# Reading the interface of a minibinder against xylose isomerase

The target is a xylose isomerase from Bacillaceae, or possibly one domain of it: MTKVILPTLIFNKQLSIEEQVATIKKLGADGIEIRRERLENISEDLRLFKQELEMAVFDAVIYSVPIELWQDPFSLNPDAIRALKEAEFLNATHIKFSLGKFDAKHADAKEFKEWIASNLPSSIKMLVENDQTPYGGTLDSILSFFQWQTETSVSMTFDVGNWTVQNENWSAAHLELSTWIEYLHLKTAAKTIDGWVNKPVDHDLLKLPYPAYTAIEFPLDNPQVEAPQWLEMIRKENS

The starting design is a 76-residue minibinder: GERERQIKNTVLMILIKPLDIVDNFAKLADLMRQKANGSKYSDEQLDDMMRKTVAQIIEKMKQVAEDKAKLKRLVQ

Modelled complex:
């Protein structure tokens, strides 16, 4: 049975951290995804989230950070170490990065293994997501990384809608990547004059094989009504 | 136990907050560059943003000192 996650991005209007955590718990989510890019004062906001999470108690706390794991073909992003300390403070169960500019021909596998051992707390699993970039969002780039790395503490966030931005077939990508997927982001992506926006999924996407964790990744006009309906549909399709 | 958990959390805050201060200095440098080279914001708006950023730096430095004092008490 997949655990159902609600991200803080579902709220279109400004809510306090207390309201966000309490509302997501009340809506029946098994976990919460905290979006680092939505924090205004990082250290103070993390303190408030930690306080609220100690009271609300979720099965999963996913810290999503807008940080590319590989800043260039040779180097891991030093900002990732900062984000790992933030996730540890939160008592997060997972941290989520985008892949970045990984290149298997230049990356040092022993160095990566040592970096994981030195920087990733044993209580935290790292997730790498296909993003909307041409270097970190293609099937070839993601498959190259997961075939290259061997750490059991590193798994994939599969973002269904991001494949559209790169003109990839999400069903074919899912088939190739299925053994590494731990976290599924359900959304479609639509191009507007202002760029790409997240949209609700259709019926075909609800019929995917569900991994350990699944989230909707689009804002809701009325979360109080809509979120329980989405969570019920996901749980029913996974039963 | 609880004492060990409080020590860990305090140490992590002592590590995290200085990185927020570095971010604030970078923001201040960017505001100064905008004032010198042109901005969508007026000079008065930029001055106000700079004052707020300086205030955040000072407050966070004070909070780090308080966290260090808390850590000292926890390990006694």

The site is mostly helical. One side includes target residues N41, I42, S43 and K50, and the other R82, K85, E86, E88 and F89, so charged side chains surround a few nonpolar surfaces. The binder lays its first helix across both sides. The structures described here, like every gain, loss or tie, are computed rather than measured.

1. Relative to the starting design, N9D is predicted to bind far better. On the binder's first helix, N9 hydrogen-bonds to target K50 and rests against target F89. Aspartate is nearly the same shape and keeps the F89 contact, but its negative charge turns the link with K50 into a salt bridge, which likely explains the gain. N9D is carried forward.

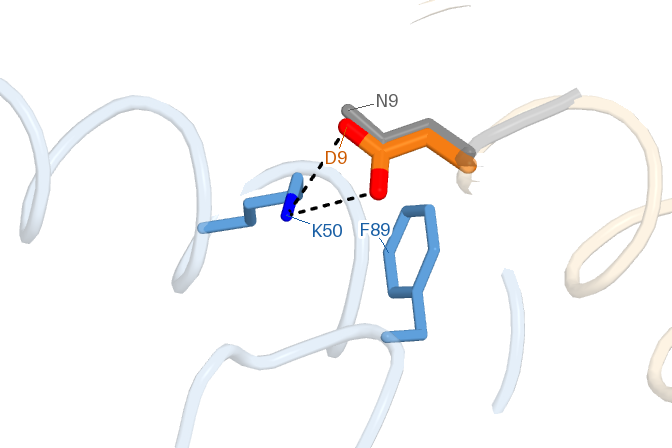
N9D beside target K50 and F89, with the old side chain in gray, the new one in orange and target residues in blue. Throughout, dashed lines are the polar contacts of just the one model drawn; the description keeps to bonds found in a majority of the models.

2. According to the structural model, D23E decreases binding. Binder D23, further along the first helix, forms a salt bridge with target R82, and so does the glutamate. The contacts therefore don't explain the loss, though the longer, more flexible side chain may cost more to hold in place. D23 stays.

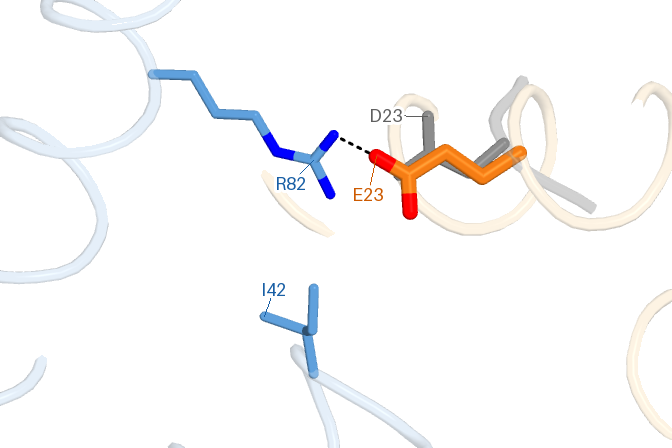
D23E with target I42 and R82.

3. The Q56M variant is predicted to bind about as well as the best design so far. Q56, on the binder's second helix, has no lasting contact with the target. Methionine only grazes target N41, while binder K60 picks up a hydrogen bond to target S43. Neither seems to add much, and Q56 stays.

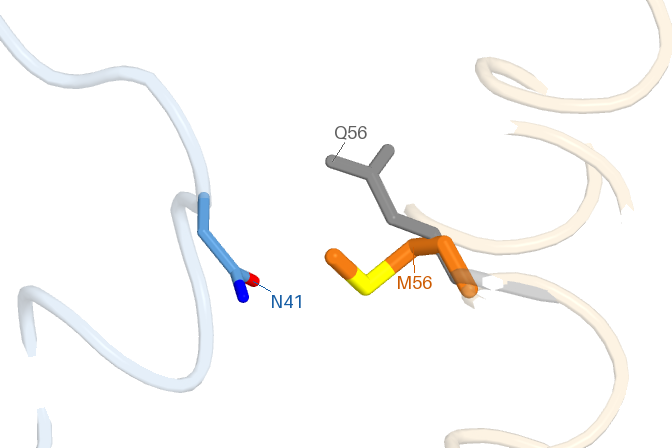
Q56M with target N41.

4. With D23Q, interaction with the target is expected to be strongly disfavored. The binder's aspartate pairs with target R82, whereas glutamine can offer hydrogen bonds but no charge. The variant cannot be placed reliably on the target, so blaming the missing salt bridge is an inference. The substitution is dropped.

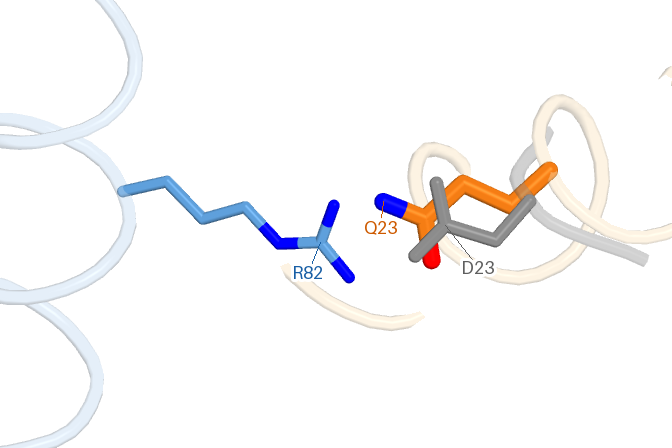
D23Q laid onto the earlier design's pose, with target R82.

5. Relative to the best design so far, D20M makes the modelled interaction much weaker. Binder D20 sits near the like charge of target E86, but it hydrogen-bonds to the backbone and side chain of target S43 and forms a salt bridge with target R82. Methionine gives no dependable bound structure, probably because it cannot replace those polar links. D20 stays.

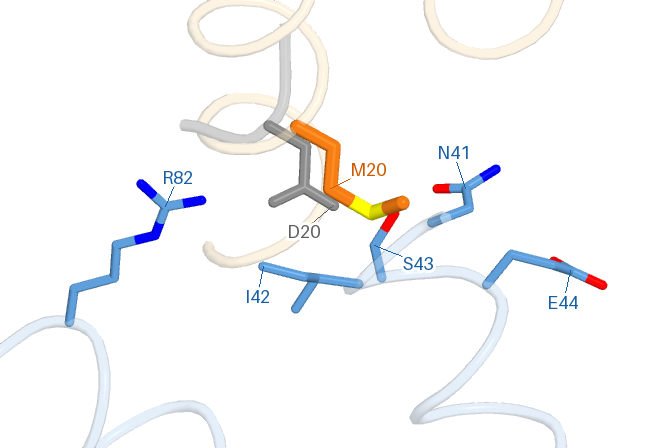
D20M laid onto the earlier design's pose, with target residues including I42, S43 and R82.

6. I16Y is predicted to bind far worse than the best design so far. Binder I16 lies in the middle of the interface, nestled among target S43, K85, E86 and F89. Tyrosine's large ring may not fit that space, although the variant's placement is too uncertain to tell. It is set aside.

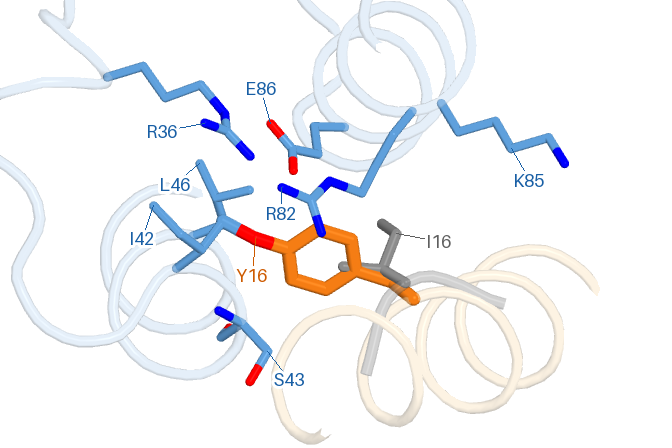
I16Y among target residues including S43, R82, K85 and E86.

7. In the structural model, I16T sharply decreases binding, again with no trustworthy arrangement of the complex. Threonine is branched like isoleucine but smaller and polar, so it would probably cover less of the surface between target S43 and F89. Together with the tyrosine result, this suggests a need for a medium-sized nonpolar side chain. The binder keeps I16.

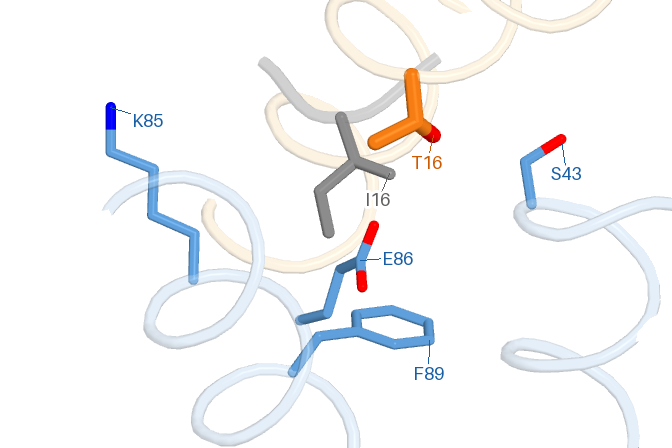
I16T with target S43, K85, E86 and F89.

8. According to the prediction, the K60L variant binds better than the best design so far. On the binder's second helix, K60 only brushes target N41 and S43. Leucine brushes S43 alone, and binder I16 loses its contact with target F89. These changes don't account for the gain, though removing an unpaired charge from the rim may help. K60L is carried forward with N9D.

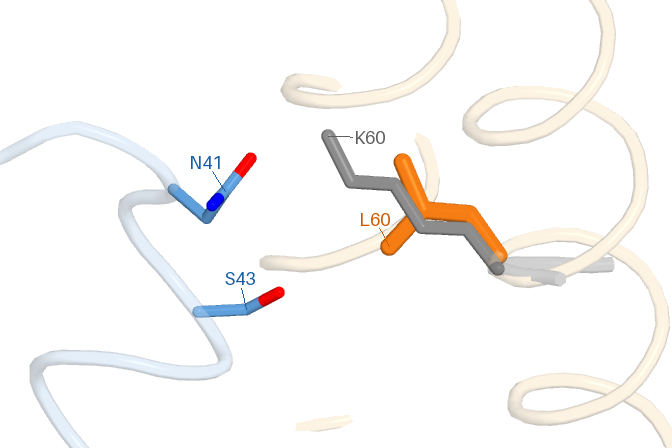
K60L with target N41 and S43.

9. With D9I, the computed interaction is strongly disfavored. Isoleucine rests against target K50 and F89 but cannot form the salt bridge to K50. Elsewhere, binder K8 gains a salt bridge to target E88, and binder M13 loses touch with target S43. Since asparagine and isoleucine both fall well short of aspartate, negative charge appears to be what counts here. D9 stays.

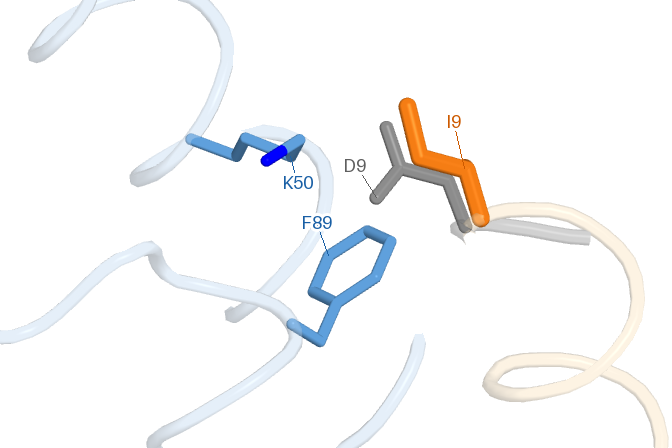
D9I with target K50 and F89.

10. Compared with the best design so far, L19I makes the predicted interaction weaker. Both side chains lie against target R82, but in the variant, neighboring binder D20 loses its salt bridge to that arginine. Isoleucine branches closer to the backbone and may nudge R82 into a less useful position. The binder keeps L19.

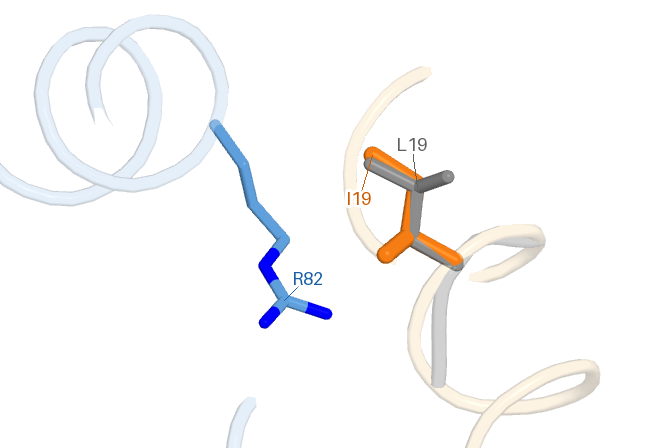
L19I with target R82.

11. L12R is expected to bind far worse than the best design so far. Binder L12 sits against target K85, E88 and F89, where the aromatic ring and the carbon stems of the charged residues suit a leucine. With arginine, no convincing complex emerges. A long, charged side chain is plausibly hard to bury there, especially beside K85, and L12 stays.

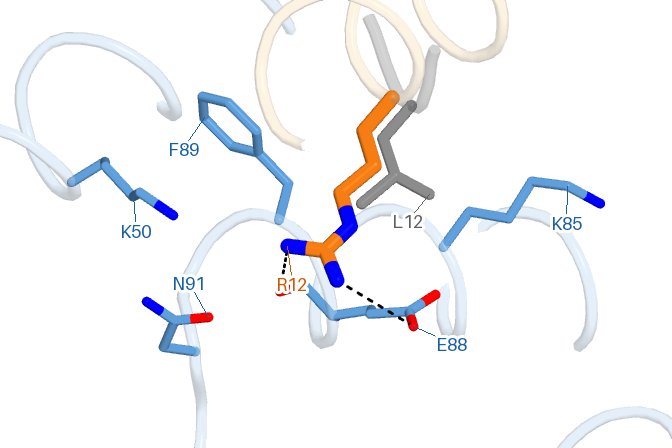
L12R among target residues including K85, E88 and F89.

12. According to the structural model, K17R leaves binding essentially unaffected. Binder K17 touches target S43, and arginine keeps that contact while adding a salt bridge to target E44. Binder K8 also pairs with target E88, and binder D9 settles against target K50. The extra contacts bring no clear benefit, perhaps because water competes well for exposed charges. K17 stays.

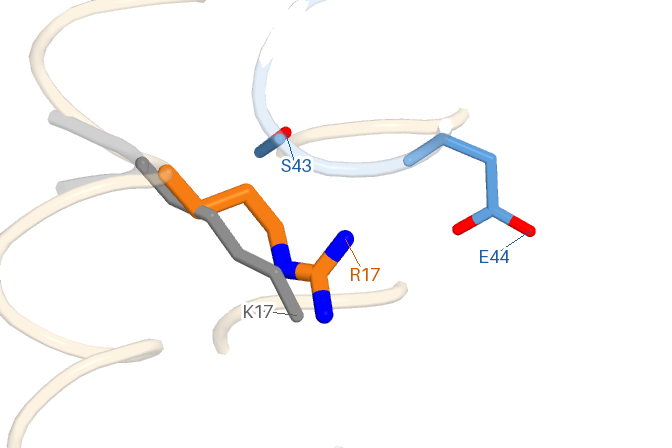
K17R with target S43 and E44.

13. The D23L variant is predicted to bind far worse than the best design so far. Leucine trades the salt bridge to target R82 for glancing contacts with target I42 and R82. Binder D20 loses its own bridge to R82 as well, although binder I16 regains target F89. Depriving the arginine of both acidic partners is the likely cost, and D23 stays.

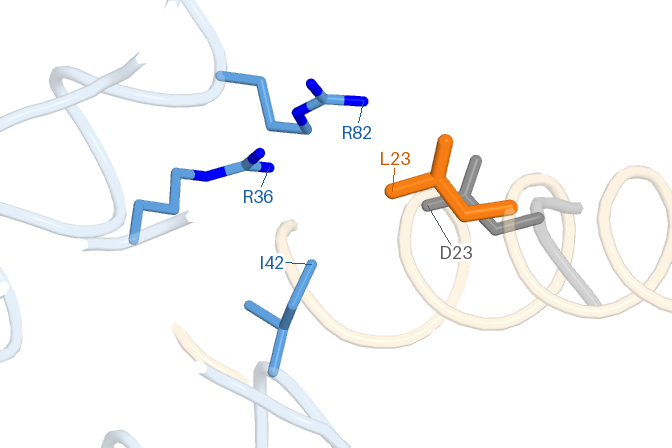
D23L with target R36, I42 and R82.

14. With L15A, interaction with the target is expected to be largely unchanged. Binder L15 leans on target K85, which the much shorter alanine hardly reaches. That contact evidently contributes little, even though it lies right beside the sensitive binder position 16. The substitution is not kept.

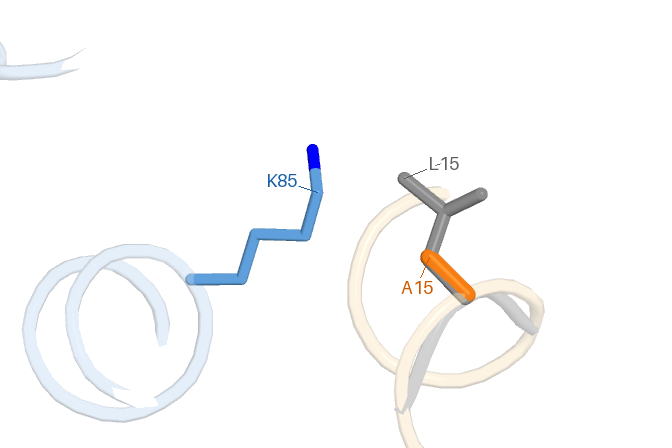
L15A with target K85.

15. Relative to the best design so far, D20E makes the modelled interaction stronger. Glutamate keeps the contacts with target I42 and S43, including the hydrogen bonds to the S43 backbone and side chain, and adds a hydrogen bond to the I42 backbone. It gives up the salt bridge to target R82, and binder I16 loses contact with S43. The longer reach to the backbone seems to outweigh those losses, perhaps because binder D23 still pairs with R82. D20E joins N9D and K60L.

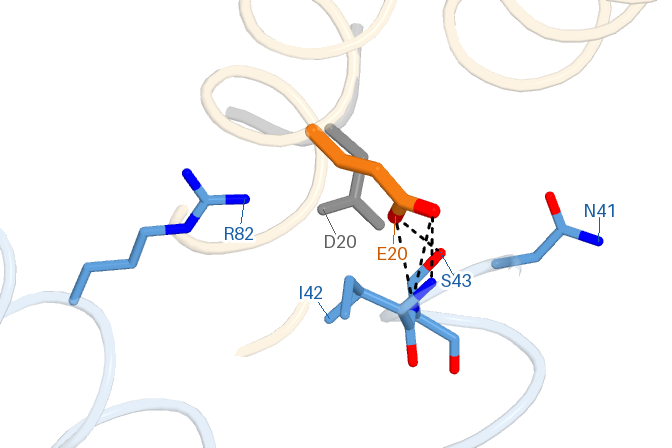
D20E with target N41, I42, S43 and R82.

16. L15F is predicted to bind about the same as the best design so far. Phenylalanine lies against target K85 just as leucine does. With neither a smaller nor a larger side chain making much difference, binder position 15 looks like a tolerant edge of the interface. L15 stays.

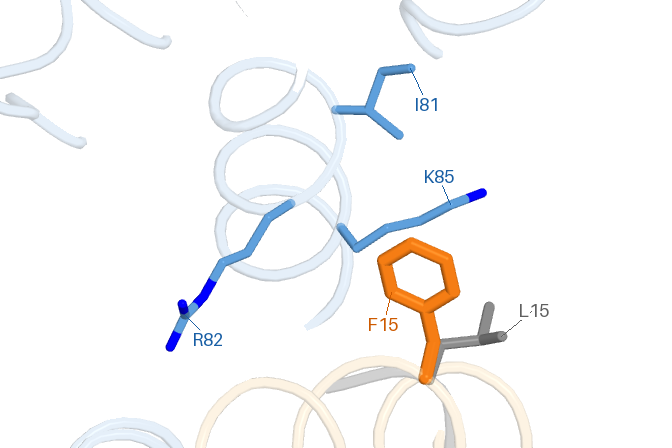
L15F with target I81, R82 and K85.

17. In the structural model, D23V greatly decreases binding. The binder's salt bridge to target R82 disappears, and the short, nonpolar valine finds no consistent contact in its place. As with glutamine and leucine, loss of the negative charge is the simplest explanation. D23 stays.

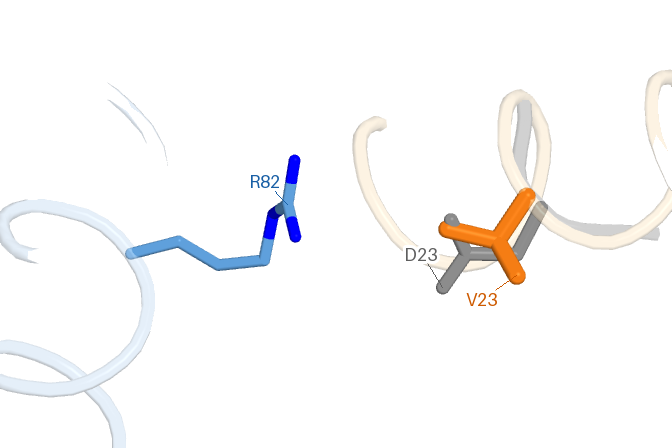
D23V with target R82.

The best design overall is N9D/D20E/K60L, which has a confidently modelled interface and is predicted to bind far better than the start: GERERQIKDTVLMILIKPLEIVDNFAKLADLMRQKANGSKYSDEQLDDMMRKTVAQIIELMKQVAEDKAKLKRLVQ

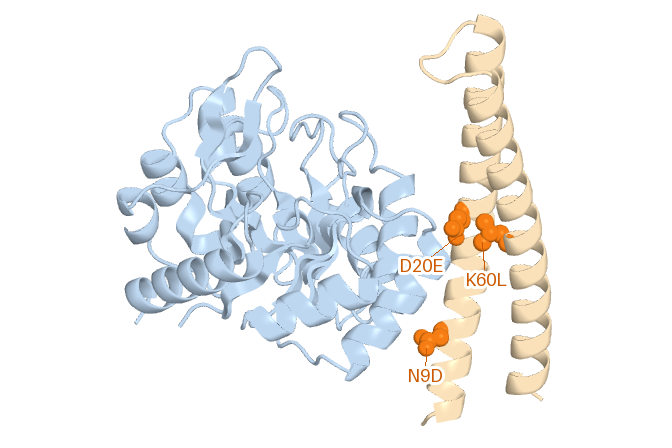
The whole final complex, with the target in pale blue, the binder in pale orange and the N9D/D20E/K60L side chains as orange spheres.

For this target, the predictions favor a helix with a nonpolar middle and acidic residues at both ends of its contact face. At one end, binder position 9 does best with aspartate, paired with target K50. At the other, binder position 23 prefers aspartate against target R82, while position 20 prefers glutamate, which reaches the backbone of target I42 and S43. Length matters along with charge, since the same aspartate-to-glutamate step helps at 20 and hurts at 23.

Between these anchors, the predictions favor binder L12 against target K85, E88 and F89, binder I16 against target K85 and E86, and leucine over isoleucine at binder position 19. On the second helix, leucine is preferred to lysine at 60, for reasons the contacts leave open. Binder positions 15, 17 and 56 are indifferent to the substitutions tried. The changes to avoid, judging by the largest predicted losses, are removing the charge at 9, 20 or 23, placing arginine at 12, and replacing I16 with a bulky aromatic or a small polar side chain.